# A nanobody against a DUF4314 domain

A surface that mixes charged side chains, exposed hydrocarbon and open backbone poses a problem of compromise. Its partner must cover the greasy parts while replacing the hydrogen bonds to water that the polar parts give up. Here the surface belongs to a DUF4314 domain-containing protein from an uncultured Nitrososphaera species, and the partner is a 122-residue nanobody.

Target sequence: MTRLDKTNAGRRVELVSTDDPYTKLRPGDQGTYEFCLVQSSPMENQHAIKWDSGSSLMLLQGKDSFKFVD

Starting binder: QVQLQESGGGLVQAGDSLRLSCTTSGSTFRIIVMGWFRQAPGEEREFGASIYINDRTDYADSVKGRFTISRDNAKNTVYLQMNSLKAEDTAVYYCAAGKYGRTLRTGEGAYWGQGTQVTVSS

In silico complex, binder last:
């Protein structure tokens, strides 16, 4: 069951890595955190971020990495 | 098993507009992204547009500025408004849905509709 978690909404983030071959995002790109879609398996958690670049990429916790920078 | 039903395809002239609809039913998971792919005869299926649960959208460069994806959550329906249609837009248009909000560019792991034909005559 998916739960929407807004605890970190508004915080600034920086992309560390992604294995998505089609994104134009690069490590170091920044955005503003929106929410996590929390799953029963943490590796399935998905992070919605309003990227400064305008990218729509949602990060998958088991495959992509980011850090808070604020 | 989630089912996707496309509608709104047809035969139009270059410069015309069409609106495609895709309605979902029977999902046992939360749909995170929906989108449209298209396949012209003899070509591989290619990404057109996608919309995420946070209302962000992606477009292929070939349709950017002419196509608009939108949704109505109350109706479980996603729309593709296609303006300024060109002969090269002729294709079968497939609705796709995914449970992961990663890029829906390849369609891997996606659930698919049966497709609706769009034919643009010059």
């Amino acid at each position: 069951m998916t739960r929407l978690d807004k605890t970190n909404a508004g915080r600034r983030v920086e992309l560390v890595s992604t294995d998505d071959p089609y994104t134009k995002l690069r490590p170091g790109d920044q955005g503003t955190y929106e929410f996590c879609l929390v799953q029963s398996s943490p590796m399935e958690n998905q992070h919605a971020i309003k990227w400064d670049s305008g990218s729509s990429l949602m990060l998958l916790q088991g495959k992509d990495s980011f850090k808070f920078v604020d | 098993q989630v089912q996707l039903q496309e509608s709104g395809g047809g035969l139009v002239q270059a410069g015309d507009s069409l609106r495609l609809s895709c309605t979902t039913s029977g999902s046992t998971f939360r749909i995170i992204v929906m989108g449209w792919f298209r396949q012209a005869p003899g070509e591989e299926r290619e990404f057109g547009a996608s919309i995420y649960i946070n209302d962000r959208t992606d477009y292929a460069d070939s349709v950017k500025g002419r196509f608009t994806i939108s949704r109505d959550n109350a109706k479980n329906t996603v729309y593709l408004q296609m303006n300024s249609l060109k002969a090269e837009d002729t294709a079968v248009y497939y609705c796709a849905a995914g449970k992961y909000g990663r890029t829906l560019r390849t369609g891997e792991g996606a659930y698919w509709g049966q497709g609706t034909q769009v034919t643009v005559s010059s």

Nothing here is measured in a laboratory: structures and outcomes alike are computed. Numbering is sequential along each chain and follows no antibody scheme. Each variant is compared with the template, the best design so far, and its edits are carried forward only if it improves on it.

## The CDR3 backbone and its neighbors

The first variant combines T57N and G101M. The binder's Thr57 grazes the target's Ser56, while Gly101 makes backbone hydrogen bonds to the target's Gln46 and Met58. Following these edits, the binder is predicted to bind more weakly. No reliable placement emerges, perhaps because a side chain at 101 crowds the close approach of the two backbones.

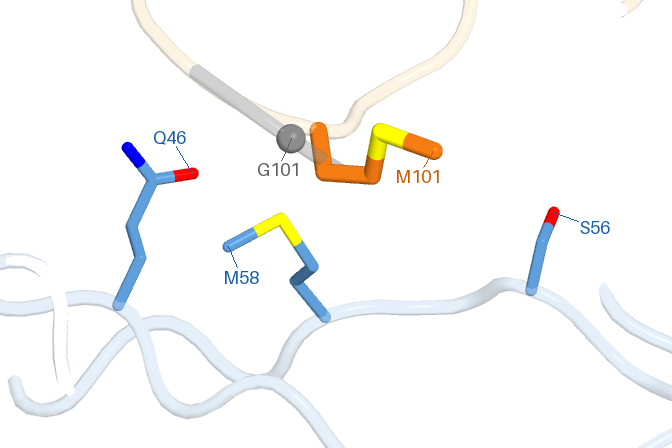
G101M near the target's Gln46, Ser56 and Met58, with the old side chain gray, the new one orange and target residues blue. Dashes in these pictures mark polar contacts in a single prediction; the text goes by what most predictions agree on, which may be fewer bonds.

Next come I32E, Y100I and G101A. Ile32 rests on the target's Leu37 and Met58, Tyr100 hydrogen-bonds to its Glu44 and lies against Gln46 and Leu60, and Gly101 makes its backbone bonds. Our model suggests that these edits hinder recognition. The complex has no dependable structure; a charge against hydrocarbon, a missing hydroxyl or an added methyl could each be responsible.

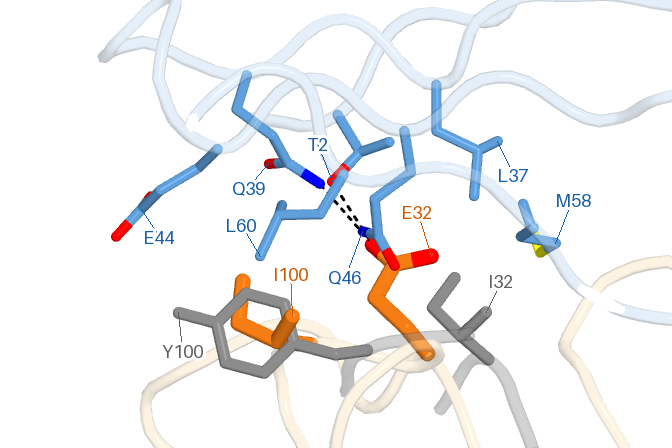
Y100I and I32E among the target's Leu37, Glu44, Gln46, Met58 and Leu60.

## The faces of CDR1 and CDR2

I32V, Y52A and T103S alter Ile32, Tyr52, which covers the target's Ser56 and Met58, and Thr103, which hydrogen-bonds to its Asp20. In this model, the binder appears better at binding, and the variant becomes the template. Val32 keeps both hydrophobic partners, Ala52 just reaches the target's Met58, and Ser103 has no lasting contact. Smaller side chains may let the loops settle more comfortably, though no single edit can be credited.

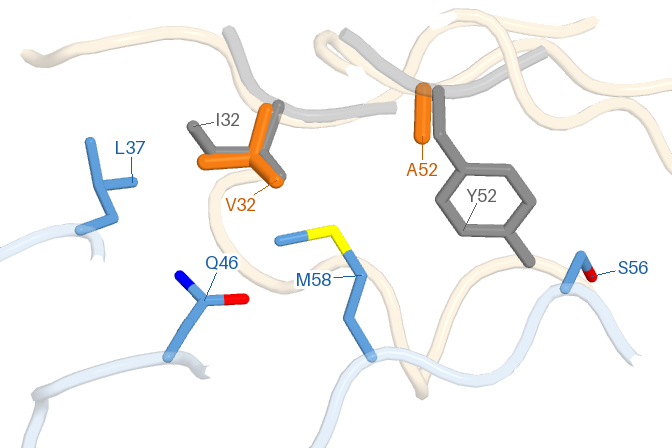
I32V and Y52A beside the target's Leu37, Gln46, Ser56 and Met58.

V33L changes a residue with no regular target contact. It comes with R56G, where the arginine forms a salt bridge with the target's Glu34 but also lies against its like-charged Lys50. Predicted binding is stronger, and both edits enter the template. Leu33 stays out of contact and Gly56 only brushes the target's Ser56, while Ile53 and Gly101 pick up contacts with its Met58. Relief from crowding or repulsion may outweigh the lost salt bridge.

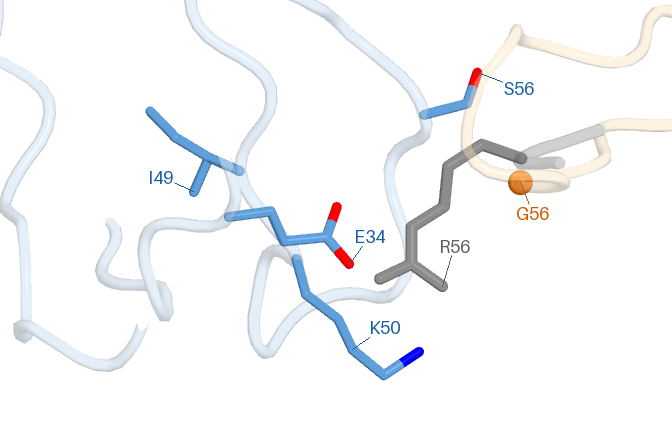
R56G near the target's Glu34, Ile49, Lys50 and Ser56.

## Polar contacts and glycine positions

N54D and R102Y replace Asn54, hydrogen-bonded to the target's Glu34, and Arg102, salt-bridged to its Asp19 and Asp64. Our model suggests that the pair greatly hinders recognition. The binder's position becomes uncertain, plausibly because one acid now faces another and the two aspartates lose their countercharge.

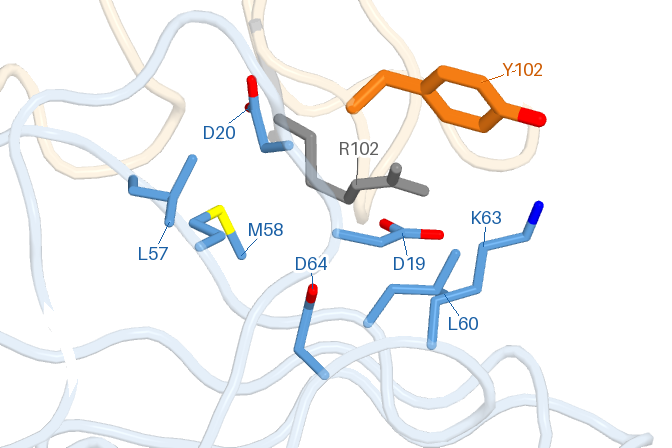
R102Y, laid onto the template's pose, near the target's Asp19, Leu60, Lys63 and Asp64.

G56T and G101L add side chains where Gly56 skims the target's Ser56 and Gly101 bonds to its Gln46 and Met58. In this model, the binder appears far worse at binding. It finds no convincing orientation, suggesting that at least one of these sites lacks room.

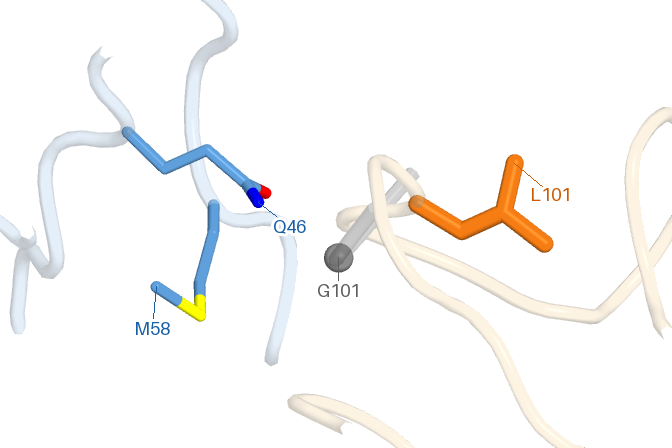
G101L, laid onto the template's pose, beside the target's Gln46 and Met58.

G98S and G109Y change two CDR3 glycines with no sustained target contact. Following these edits, the binder is predicted to bind more strongly, and this becomes the template. Neither new residue engages the target, but the framework's Phe37 and Phe47 now meet its Tyr22, and Ser50 hydrogen-bonds to its Ser56. Tyr100 loses touch with the target's Gln46, and Ser103 gives up a bond to its Asp20. The effect seems indirect, perhaps a reshaping of CDR3.

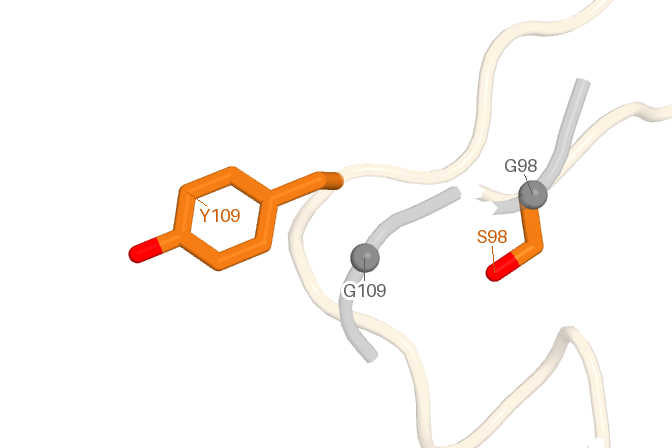
G98S and G109Y, with no target residue close enough to be drawn.

G101D and R105L alter the backbone-bonding glycine and Arg105, which lies over the target's Pro21 and Tyr22 and hydrogen-bonds to the latter. Our model suggests that recognition suffers greatly. No trustworthy complex forms. Aspartate would put a charge in a tight spot, and leucine cannot supply arginine's hydrogen bond.

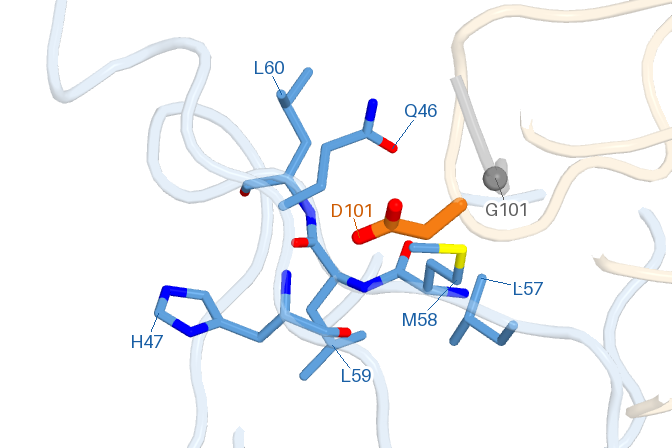
G101D, laid onto the template's pose, near the target's Gln46, Leu57, Met58 and Leu60.

## CDR2 and the target's serine loop

I53L, D58A and Y100D come together. Ile53 contacts the target's Phe35 and Met58, Asp58 hydrogen-bonds to its Ser55 and Ser56, and Tyr100 to its Glu44. In this model, the binder appears much worse at binding. Its placement is unresolved; alanine cannot accept the serines' bonds, and Asp100 would probably repel the glutamate.

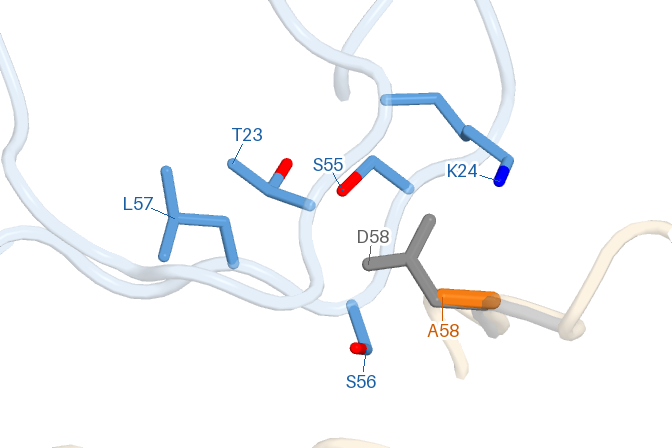
D58A, laid onto the template's pose, near the target's Lys24, Ser55 and Ser56.

N54G, D58H and Y100T replace Asp58, Tyr100 and Asn54, which now bonds to both the target's Glu34 and its Ile49 backbone. Predicted binding is far weaker. No clear arrangement survives, and with three hydrogen-bonding side chains changed, the cause cannot be narrowed.

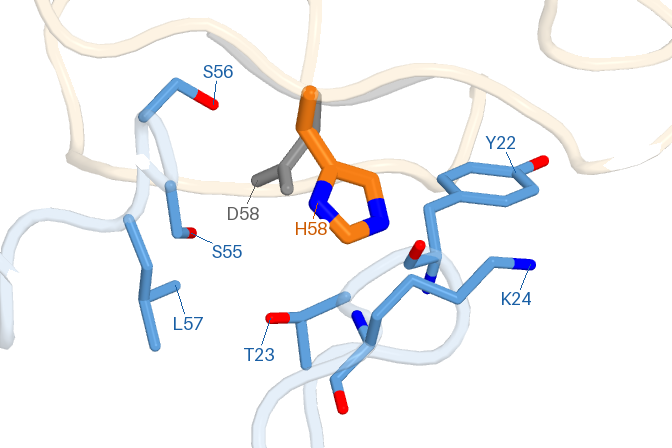
D58H, laid onto the template's pose, near the target's Tyr22, Lys24, Ser55 and Ser56.

V32I and G56R restore two starting residues, where Val32 touches the target's Met58 and Gly56 skirts its Gly54, Ser55 and Ser56. Our model suggests that this strongly hinders recognition. Ile32 regains the target's Leu37, and Arg56 meets its Ser56 without a salt bridge, but the contacts of the binder's Phe37, Phe47 and Ser50 vanish. Added bulk may tilt the nanobody away from them.

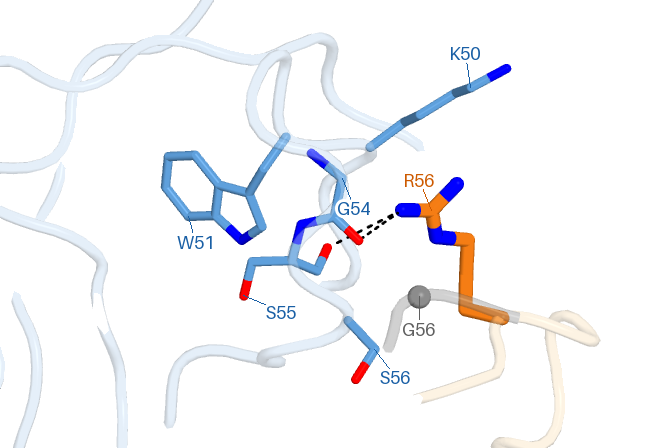
G56R near the target's Lys50, Gly54, Ser55 and Ser56.

T57A and G101Y both fall on residues that bond through their backbones, Thr57 now to the target's Gly54 and Ser56, and Gly101 to its Gln46 and Met58. In this model, the binder appears far worse at binding. It cannot be placed with confidence, consistent with a ring at 101 forcing the chains apart.

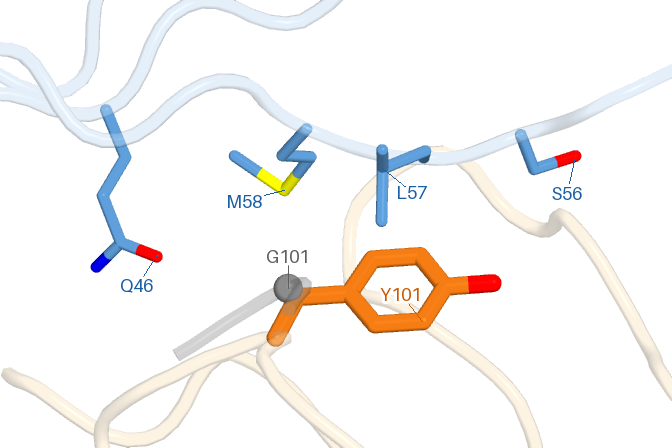
G101Y beside the target's Gln46, Ser56, Leu57 and Met58.

A52V and T106M enlarge Ala52, which sits against the target's Ser56 and Met58, and Thr106, now without a persistent contact. The binder is expected to bind more weakly. Val52 keeps only the serine, and Met106 finds no partner. Ile53, Asn54 and Tyr100 gain contacts, but Phe37, Phe47 and Ser50 lose theirs, again suggesting that bulk shifts the binder.

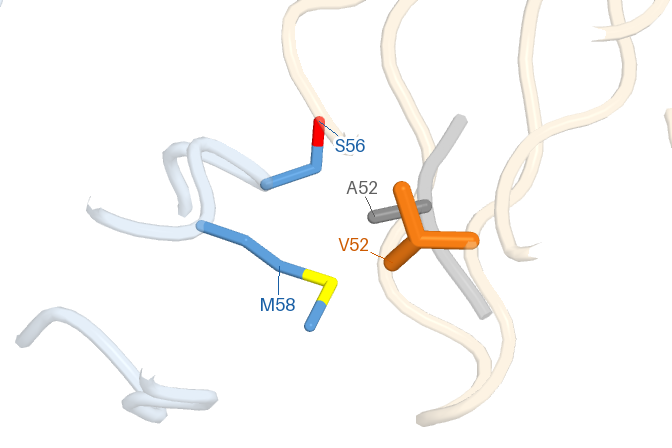
A52V beside the target's Ser56 and Met58.

## Contacts around the target's glutamates

N54R and Y100F remove the amide that bonds to the target's Glu34 and Ile49 and the hydroxyl that bonds to its Glu44. Our model suggests that recognition is greatly impaired. No credible pose remains. Arginine may be too long despite its complementary charge, and phenylalanine offers the glutamate no hydrogen bond.

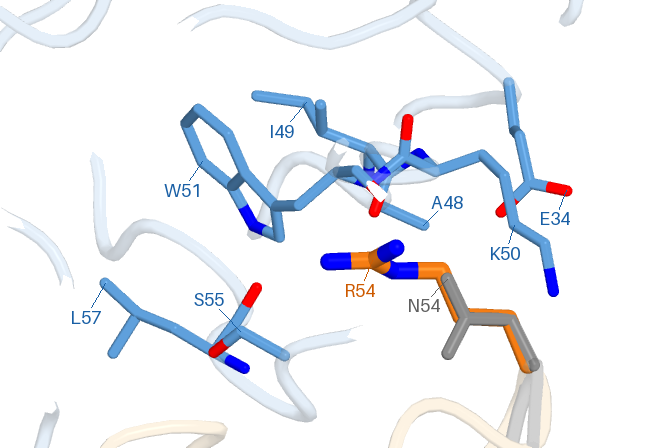
N54R, laid onto the template's pose, near the target's Glu34, Ile49 and Lys50.

I53M and Y100H change the isoleucine on the target's Phe35 and Met58 and the tyrosine on its Glu44 and Leu60. In this model, the binder appears much worse at binding. Met53 retains both partners, whereas His100 merely grazes the target's Gln46. New contacts from the binder's Arg30 and Leu104 evidently do not compensate, and histidine's shorter reach is the likelier cause.

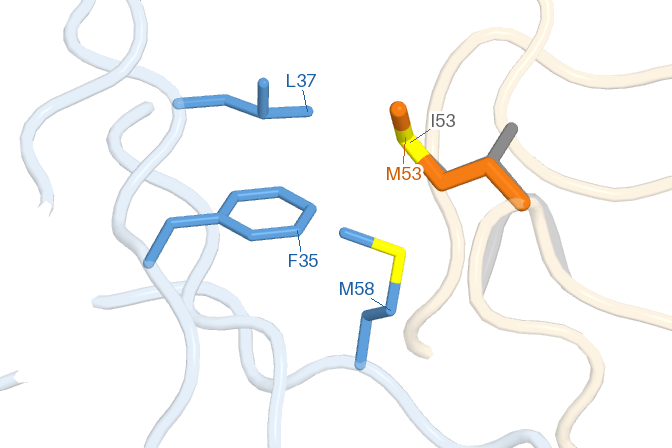
I53M against the target's Phe35, Leu37 and Met58.

N54Y, T57S and D58M alter three CDR2 residues that hydrogen-bond to the target's Glu34, Ile49 and serine loop. Following these edits, predicted binding is far weaker. The complex is ill defined, probably because tyrosine and methionine cannot reproduce the compact polar contacts of asparagine and aspartate.

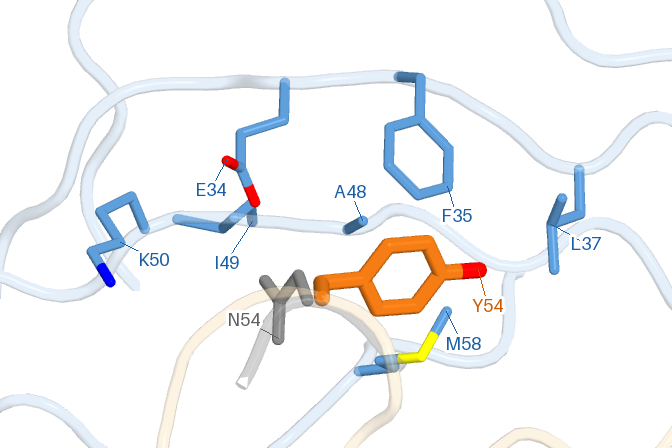
N54Y, laid onto the template's pose, near the target's Glu34, Phe35, Ile49 and Lys50.

## Loop shape in CDR2 and CDR3

G56P, Y59R and R102G replace Gly56 beside the target's serine loop, Tyr59, which brushes its Lys24, and Arg102, paired with its Asp19 and Asp64. Our model suggests that these edits severely hinder recognition. No placement is reliable. Proline may distort CDR2, Arg59 may repel the lysine, and glycine forms no salt bridges.

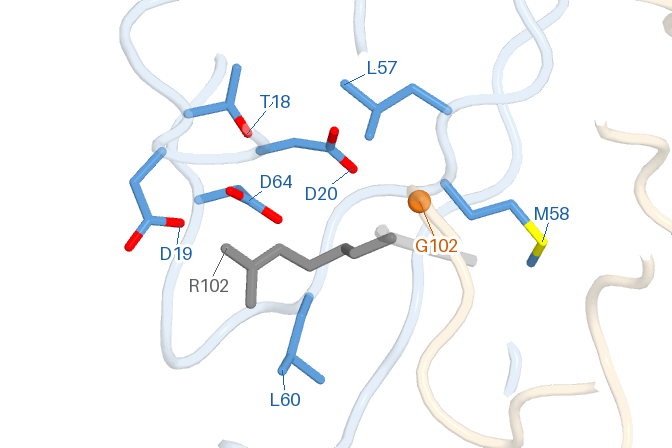
R102G, laid onto the template's pose, near the target's Asp19, Leu60 and Asp64.

G56P and G101T replace the glycine by the target's serines and the one bonded to its Gln46 and Met58. In this model, the binder appears far worse at binding. The orientation is again uncertain, and either site may need glycine's small size or backbone freedom.

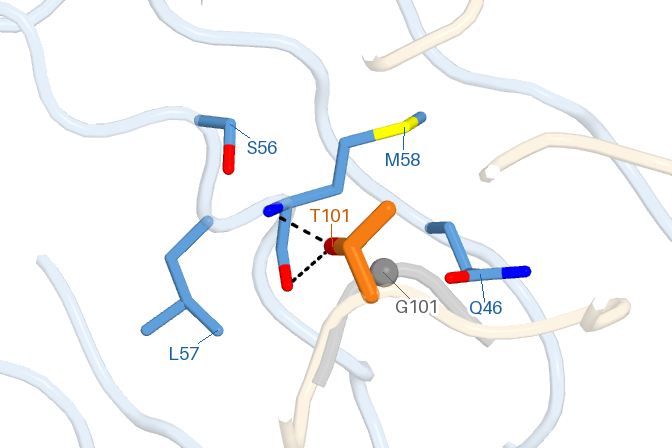
G101T beside the target's Gln46, Ser56, Leu57 and Met58.

## The interface as a whole

The best design carries I32V, V33L, Y52A, R56G, G98S, T103S and G109Y. It is predicted to bind far better than the starting nanobody, with moderate confidence in the modelled interface.

Final binder: QVQLQESGGGLVQAGDSLRLSCTTSGSTFRIVLMGWFRQAPGEEREFGASIAINDGTDYADSVKGRFTISRDNAKNTVYLQMNSLKAEDTAVYYCAASKYGRSLRTGEYAYWGQGTQVTVSS

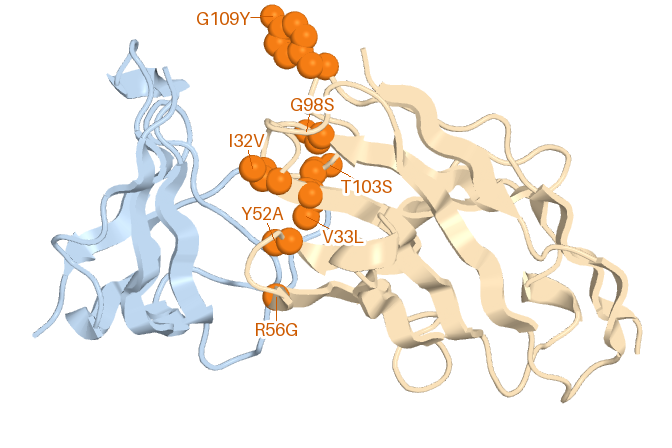
The final complex, with the target pale blue, the binder pale orange and side chains that differ from the start as orange spheres.

Because edits always come in groups, these preferences are inferences. In CDR3, the predictions favor Tyr100 reaching the target's Glu44, Gly101 lying against its Gln46 and Met58, and Arg102 bridging its Asp19 and Asp64. In CDR2, they favor short polar side chains, Asn54 for the target's Glu34 and Asp58 for its serines, with a hydrophobic residue at 53 over its Phe35 and Met58.

They also favor small residues at binder positions 32, 52 and 56, and Ser98 with Tyr109, a combination in which Phe37 and Phe47 join Arg105 at the target's Tyr22. They disfavor any side chain at 101, added bulk at 52 or 56, acids facing the target's glutamates, and local contacts gained at the expense of those made by the framework.